Design review of a minibinder against a Chloroflexota ABM domain protein

The target is an ABM domain-containing protein from Chloroflexota, and the sequence may cover only one domain of it. The site considered here spans an alanine-rich helix, the proline-rich loop after it and neighboring strands.

Target sequence: MIVSVLSRKTAITDPDEWDRRAGRLLERLRPLLERQPGFLGIELSHGEGDSMTEVTRWRSLADCQHYVRDGAAATAATISDALLPTAPYPNGAWTRETREVET

Starting binder, 77 residues: MSLLEEVEKLVRGIASGTDPDAAEELARLLKSLNEEERERVFSFLYERYDPEQIVFLISYDGGYFARKFLEFLERNR

Computed backbone of the complex, before any changes:
């Protein structure tokens, strides 16, 4: 199993508001992600302050790499288009780490 | 070129987290551009950054420019 971890910033710092908004966001992401070959699951997490993490899980490295090249931009656009607040994440670097996890 | 140089400065400020106003400034800059200028900016970014990163960089005001960038990607397959 392949795990891809995207770390970034969010304008949402309130954990309760995060939980509510993350649920609605996942409902909008599901149709996009379920169409991606090899998709197994997604989790959104709120870190300390303005941090957030997206974890996606994939059947194979090739499926994950295809998503990152061709699908992840559409997911990012959906997050940006559908967000409450709609402001982009004002600061911070993006990191994506991909690793194999034995099953 | 001052347009692309300004874009690069703002993008570096966003990615490094050193300029808290850079994302809003980039959104204002993109709004000020005509279609041809915006295509030049998209081309410049596409040569230098992953598409996902570009979408995050240009989405301060929501998804409008991100959707325009996705149309650009389709034309450049």
């Amino acid at each position: 199993m392949i795990v891809s971890v995207l770390s970034r910033k969010t304008a949402i710092t309130d954990p309760d508001e995060w939980d509510r908004r993350a649920g609605r966001l996942l409902e909008r992401l599901r149709p996009l992600l379920e169409r991606q070959p090899g998709f197994l699951g997604i989790e959104l997490s709120h870190g300390e302050g303005d941090s957030m993490t997206e974890v996606t899980r994939w059947r194979s490295l090739a499926d994950c790499q295809h998503y990152v090249r061709d699908g992840a931009a559409a997911t990012a656009a959906t997050i940006s288009d559908a967000l409450l607040p709609t402001a982009p994440y004002p600061n911070g670097a993006w990191t994506r780490e991909t690793r194999e996890v034995e099953t | 070129m001052s347009l692309l140089e300004e874009v690069e400065k703002l993008v570096r400020g966003i990615a490094s987290g050193t300029d808290p106003d850079a994302a809003e400034e980039l959104a204002r800059l993109l709004k000020s551009l005509n279609e041809e200028e915006r295509e030049r900016v998209f081309s410049f970014l596409y040569e230098r950054y992953d598409p996902e990163q570009i979408v995050f960089l240009i989405s301060y005001d929501g998804g409008y420019f991100a959707r325009k960038f996705l149309e650009f990607l389709e034309r450049n397959r």

Every structure and outcome here is a computational prediction, and none comes from an assay. Each variant is built from the best design so far, the incumbent, and compared with it. Edits always name binder residues. The starting design has no reliable placement on the target, so its residues have no contacts to report.

The first variant is V55P/Y60F/L70V, with edits in helix 4, the following loop and helix 5. On the target it is a probable wash, and the start remains the incumbent. P55 lies against the target's A74, A77 and T78, V70 meets A74, and F60 finds no stable partner. Small nonpolar side chains suit an alanine surface, but these contacts bring no predicted gain.

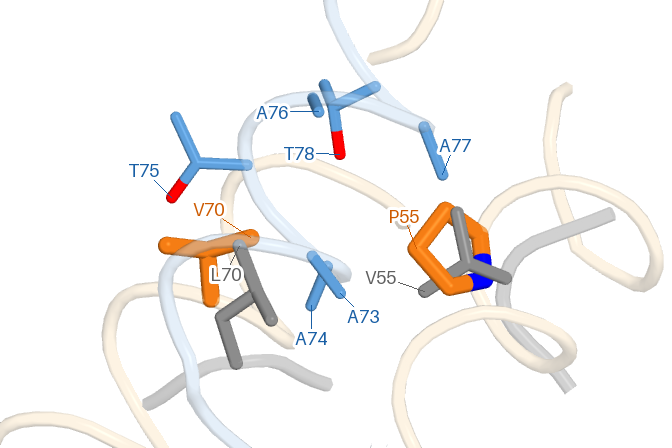
V55P and L70V beside target residues A73 to T78, with old side chains gray, new ones orange and the target's residues blue. Each close-up shows one of several predicted models, with close polar atoms joined by dashes; a bond that most other predictions lack is treated as absent in the text.

F56R/L57I/L70M changes two neighbors in helix 4 and one position in helix 5. Against the incumbent, the computed outcome is negative for binding. The variant has no dependable pose either, so contacts cannot explain the decline.

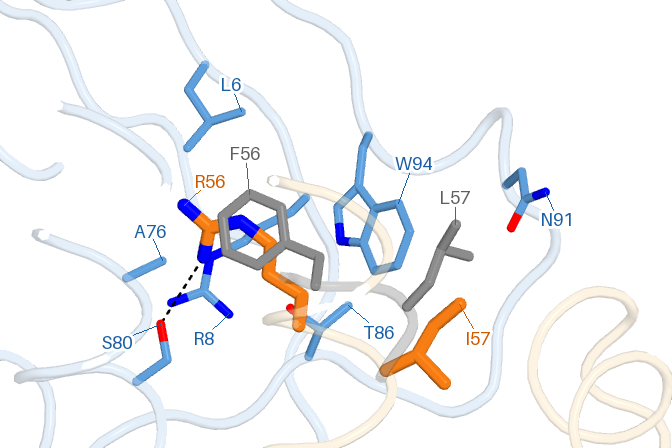
F56R and L57I with target residues including L6, R8, A76 and W94.

P51K/D61R/A66G replaces a proline in helix 4, reverses a loop charge and puts glycine in helix 5. With these edits, contact with the target should weaken. No credible complex emerges. Glycine may loosen helix 5, though the edits cannot be separated.

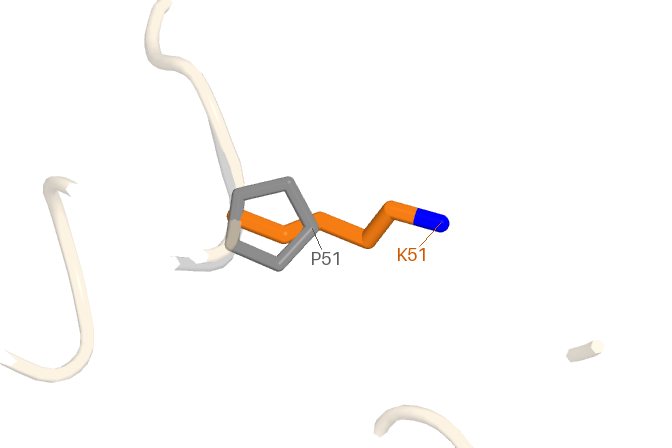
P51K, with the old binder laid onto the new pose and no target residue near enough to draw.

V55A/F56L/G63A shrinks two side chains in helix 4 and adds a methyl group in helix 5. The target is predicted to be engaged worse than by the incumbent. The binder's position stays uncertain, leaving the cause open.

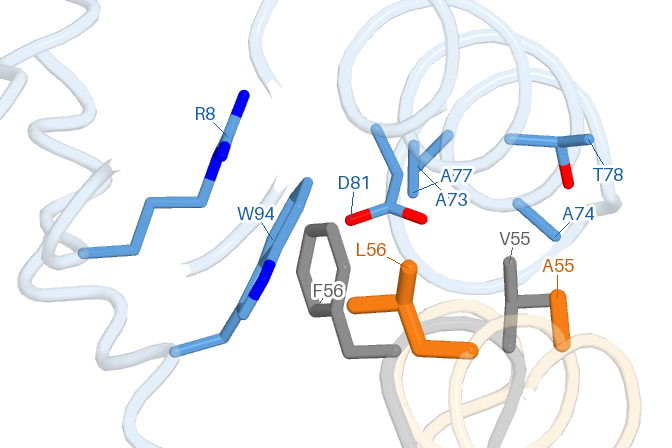
F56L and V55A with target residues including R8, A73, A77 and W94.

F56L/G63A/E71D repeats two of those edits, keeps V55 and shortens an acidic side chain in helix 5. It is predicted to be neither a stronger nor a weaker binder, so the start stays. L56 rests on the target's D81 and W94, A63 grazes T78, and D71 has no lasting contact. The difference from the previous variant could come from keeping valine or from adding E71D.

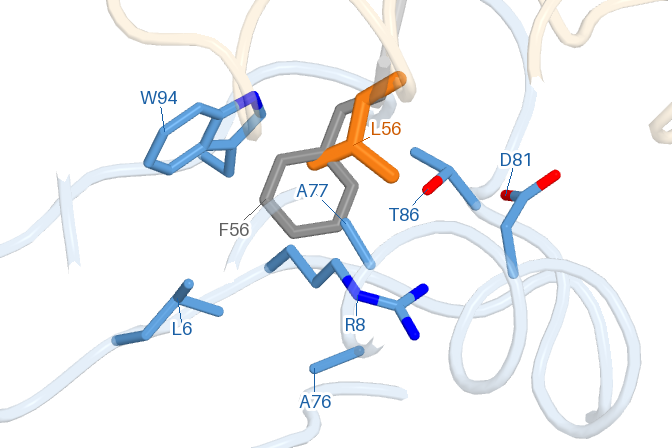
F56L with target residues including L6, R8, D81 and W94.

A15K/E39D/D61K edits helix 1, helix 3 and the loop between helices 4 and 5. On the target it is a probable large improvement, and all three edits pass into the new incumbent. K61 packs against the target's A11 and T86, and its backbone hydrogen-bonds to the backbone of P85. K15 only brushes G92, and D39 has no steady contact. This suggests that position 61 matters most, although no variant isolates it. A backbone bond does not require lysine, and positive charge alone is a doubtful explanation, since the variant with R61 fared worse.

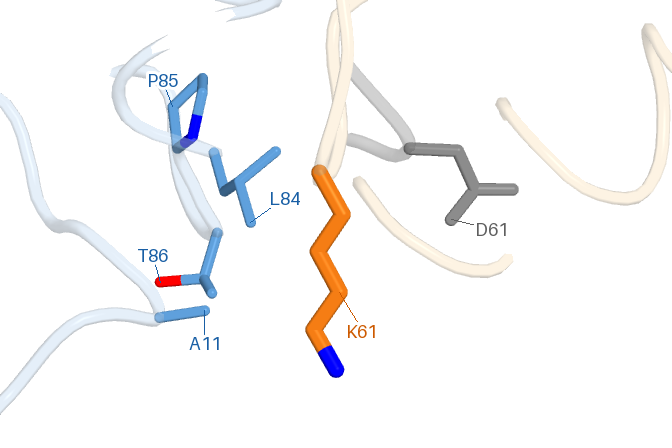
D61K with target residues A11, L84, P85 and T86, the old binder laid onto the new pose.

I14V/K61N/L70F alters I14, which grazes the target's P88 and G92, K61 with its hold on the target loop, and L70, which sits on A73 and A74. The computed outcome is strongly negative for binding. The pose is no longer trustworthy. Asparagine may lack the reach to pack as lysine does, and phenylalanine may be too bulky against the alanines.

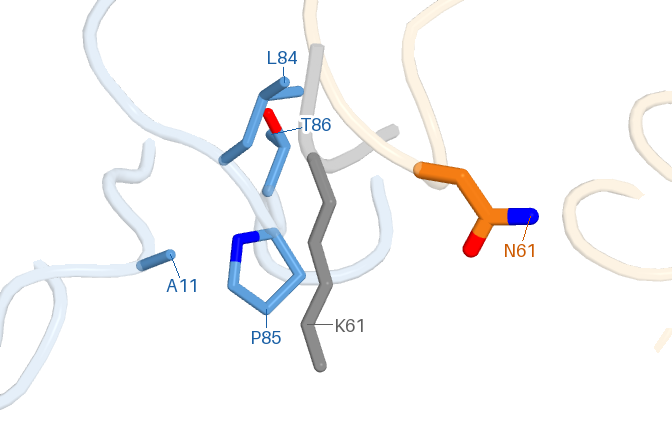
K61N with target residues A11, L84, P85 and T86.

I14M/V55Y/G62I again changes I14, along with V55, which packs on the target's A73, A76 and A77, and G62, which skims S80, D81, L84 and P85. When they are applied, contact should weaken sharply. No reliable placement remains. Alanines let a partner helix come close, so tyrosine plausibly has too little room, and isoleucine may not tolerate the backbone shape that glycine allows.

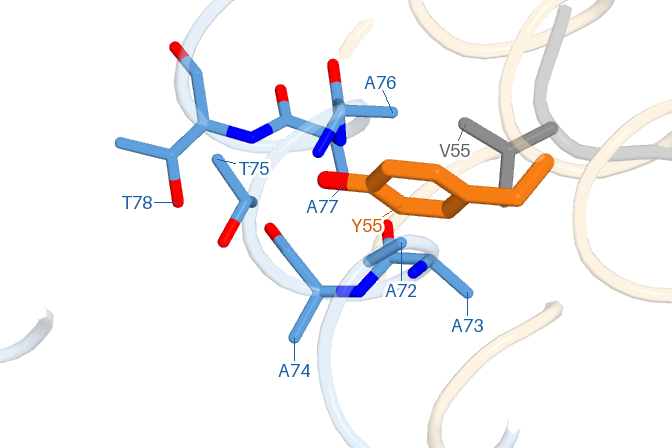
V55Y beside target residues A72 to T78, the variant laid onto the earlier design's pose.

L57R/S59A/K61G replaces L57, which has no steady contact, S59, which lightly touches the target's R8, S80 and P85, and the packed K61. The target is predicted to be engaged far worse than by the incumbent. The binder shifts: R57 grazes W94, A59 has no stable partner, and G61 skims T86, A87 and P88. Binder Y60 and G63 form new backbone bonds to Y89 and P85, and A66 meets S80. However, Y60 leaves T86, and G63 and R67 lose their bonds to D81. The new contacts apparently do not make up for the original seating.

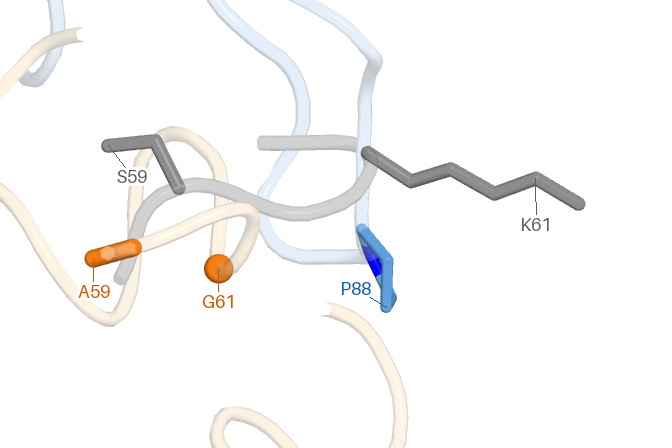
K61G and S59A with target P88, the old binder laid onto the new pose.

Q53E/F56I/R67N changes Q53, which lies on the target's W94, F56, which packs on L6, R8, A76 and W94, and R67, which forms a salt bridge with D81. This variant is predicted to be the stronger binder and becomes the incumbent, with all three edits retained. E53 stays on W94, I56 packs on R8, P88 and W94, and N67 only brushes A77 and D81. Elsewhere, binder A23 gains A87 and E52 gains W94, while K61 loses T86. The smaller isoleucine may let the binder settle closer to the target loop, but the credit is shared. The D81 salt bridge appears dispensable in this combination.

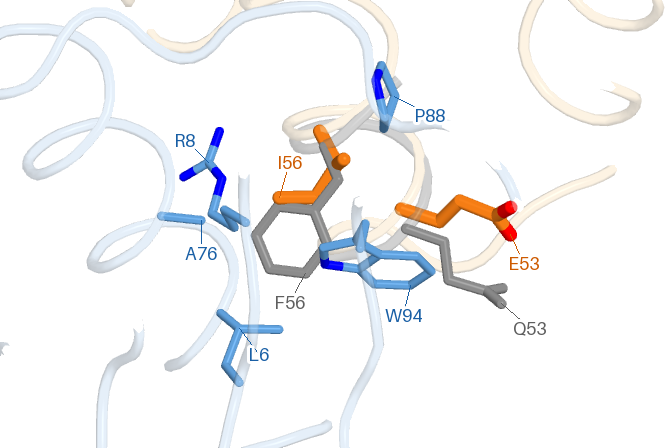
F56I and Q53E with target residues L6, R8, A76, P88 and W94.

G17V/A23E/Y60W enlarges three residues facing the target loop: G17 grazes P90, A23 packs on A87, and Y60 packs on T86. On the target it is a probable severe impairment, with no dependable pose. Crowding is a reasonable guess, as is the cost of putting a charge against a methyl group at position 23.

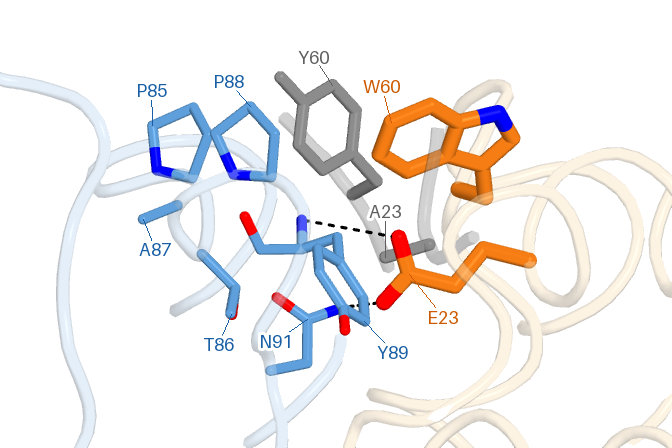
A23E and Y60W with target residues including T86, A87, P88 and Y89.

I14L/P51M/L70N edits I14, now packed on the target's P88, P51, which just reaches A73, and L70, on A73 and A74. The computed outcome is heavily negative for binding. The binder cannot be placed with confidence. Polar asparagine is a poor match for the alanine patch, though either of the other edits could contribute.

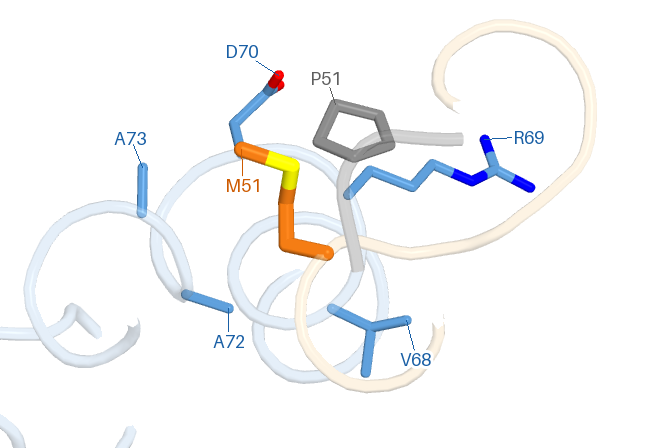
P51M with target residues V68, R69, D70, A72 and A73.

K15R/A23F/E52M changes K15, which has no steady contact, A23 on the target's A87, and E52, which packs on A72 and W94 and forms a salt bridge with R96. With these edits, contact should weaken greatly. Again no credible pose results. Methionine cannot pair with arginine as glutamate does, and phenylalanine, like glutamate before it, may overfill position 23.

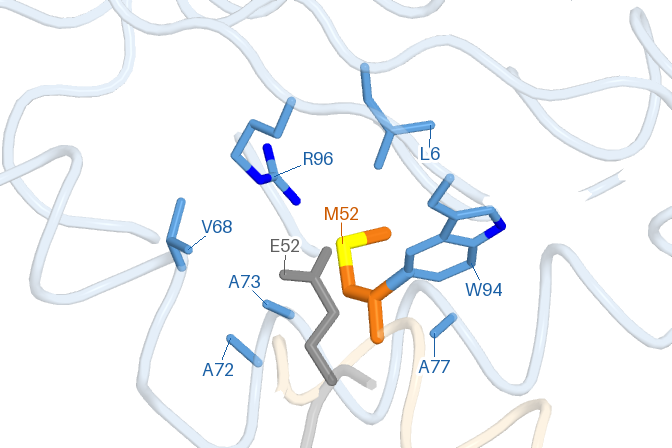
E52M with target residues including A72, W94 and R96.

E52Y/Y60A/K61E replaces the same glutamate, together with Y60 on the target's T86 and K61, which holds A11 and P85. The target is predicted to be engaged much worse than by the incumbent. In a shifted pose, Y52 packs on the target's L6, R8, A72 and A76 and hydrogen-bonds to its R8 and E54, and binder D50 reaches W94. But A60 and E61 have no stable contacts, I14 and I56 leave P88, and A23 leaves A87. A well-connected tyrosine seems unable to repay the loss of both the salt bridge and the target loop.

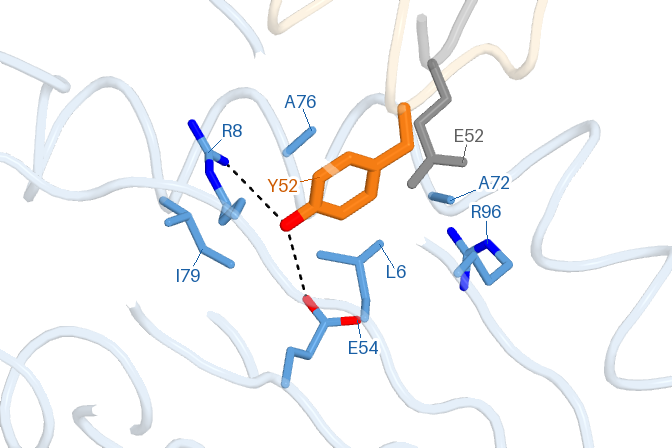
E52Y with target residues including L6, R8, E54, A72 and R96.

I56L/K61M/G63S changes I56, packed on the target's R8, P88 and W94, K61 on A11 and P85, and G63, which skims A77, S80 and D81. It is predicted to be by far the weaker binder. The pose moves, with L56 keeping R8 and W94, M61 only grazing P88, and S63 packing on S80 and D81 and hydrogen-bonding to the latter. Binder L57 gains W94 and Y60 gains P88 and Y89, while I14, A23 and E52 lose their packing on P88, A87 and W94, respectively. Even conservative edits can apparently unseat this interface when combined.

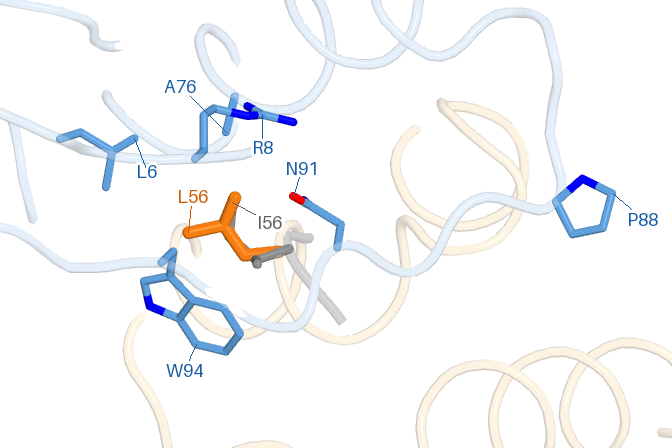
I56L with target residues including R8, P88 and W94.

G17T/I56Y/Y60V alters G17 near the target's P90, I56 amid R8, P88 and W94, and Y60 on T86. On the target it is a probable major impairment. T17 packs on N91, V60 on A87, and Y56 on R8, A76 and W94, with a hydrogen bond to R8. The binder shifts, losing the packing of A23 on A87 and K61 on A11, and the hydrogen bond from S59 to S80. As with phenylalanine, an aromatic ring at 56 reaches A76 and misses P88, which may make for a less favorable seating.

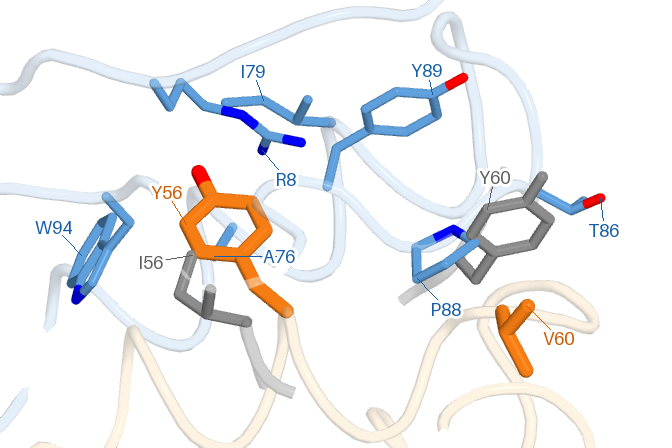
I56Y and Y60V with target residues including R8, A76, T86, P88 and W94.

I14R/P20I/I56S replaces both isoleucines that pack on the target's P88, plus P20, a loop residue with no steady contact. The computed outcome is strongly negative for binding, and no reliable pose survives. Charged arginine and small, polar serine probably strip the proline of its nonpolar cover.

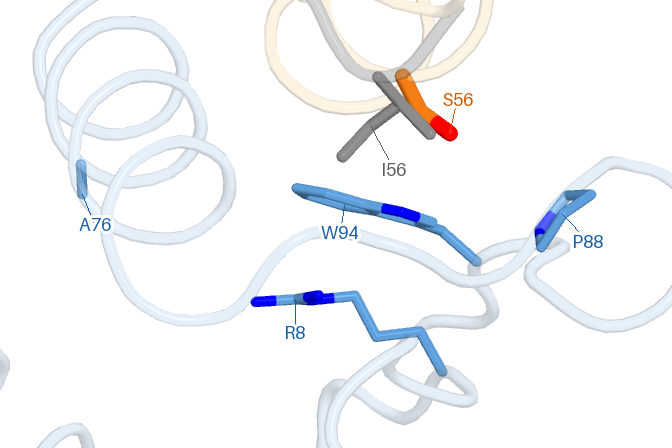
I56S with target residues R8, A76, P88 and W94.

The best design overall carries A15K/E39D/Q53E/F56I/D61K/R67N. It is predicted to bind far better than the start, and its modelled interface is confident.

Final binder: MSLLEEVEKLVRGIKSGTDPDAAEELARLLKSLNEEERDRVFSFLYERYDPEEIVILISYKGGYFANKFLEFLERNR

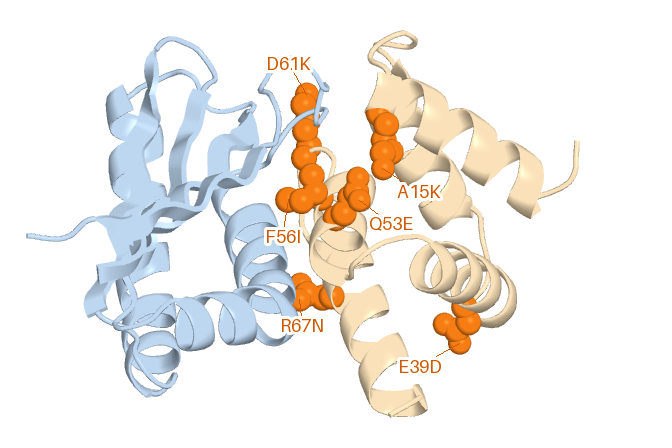
The whole final complex, with the target pale blue, the binder pale orange and side chains that differ from the start as orange spheres.

The predictions favor a binder that holds the target's helix, strands and loop together. Against the helix, they favor modest nonpolar side chains: V55 on A73, A76 and A77, A66 on A77, and L70 on A73 and A74, with the small polar S59 hydrogen-bonding to S80. At the strands, they favor an acidic E52 paired with R96, and E52, E53 and I56 gathered around W94. Along the target loop, they favor I14 and I56 on P88, a small A23 on A87, aromatic Y60 on T86, and K61 packing on A11 with its backbone bonded to P85.

They disfavor added bulk at binder positions 17, 23, 55 and 62, polar replacements at 14, 56 and 70, loss of the acid at 52, and replacement of K61. Because every variant combines edits, these preferences are inferences. The most consistent warning is against gaining new hydrogen bonds at the price of the established grip on the target loop, since each variant that makes that trade is predicted to bind far worse.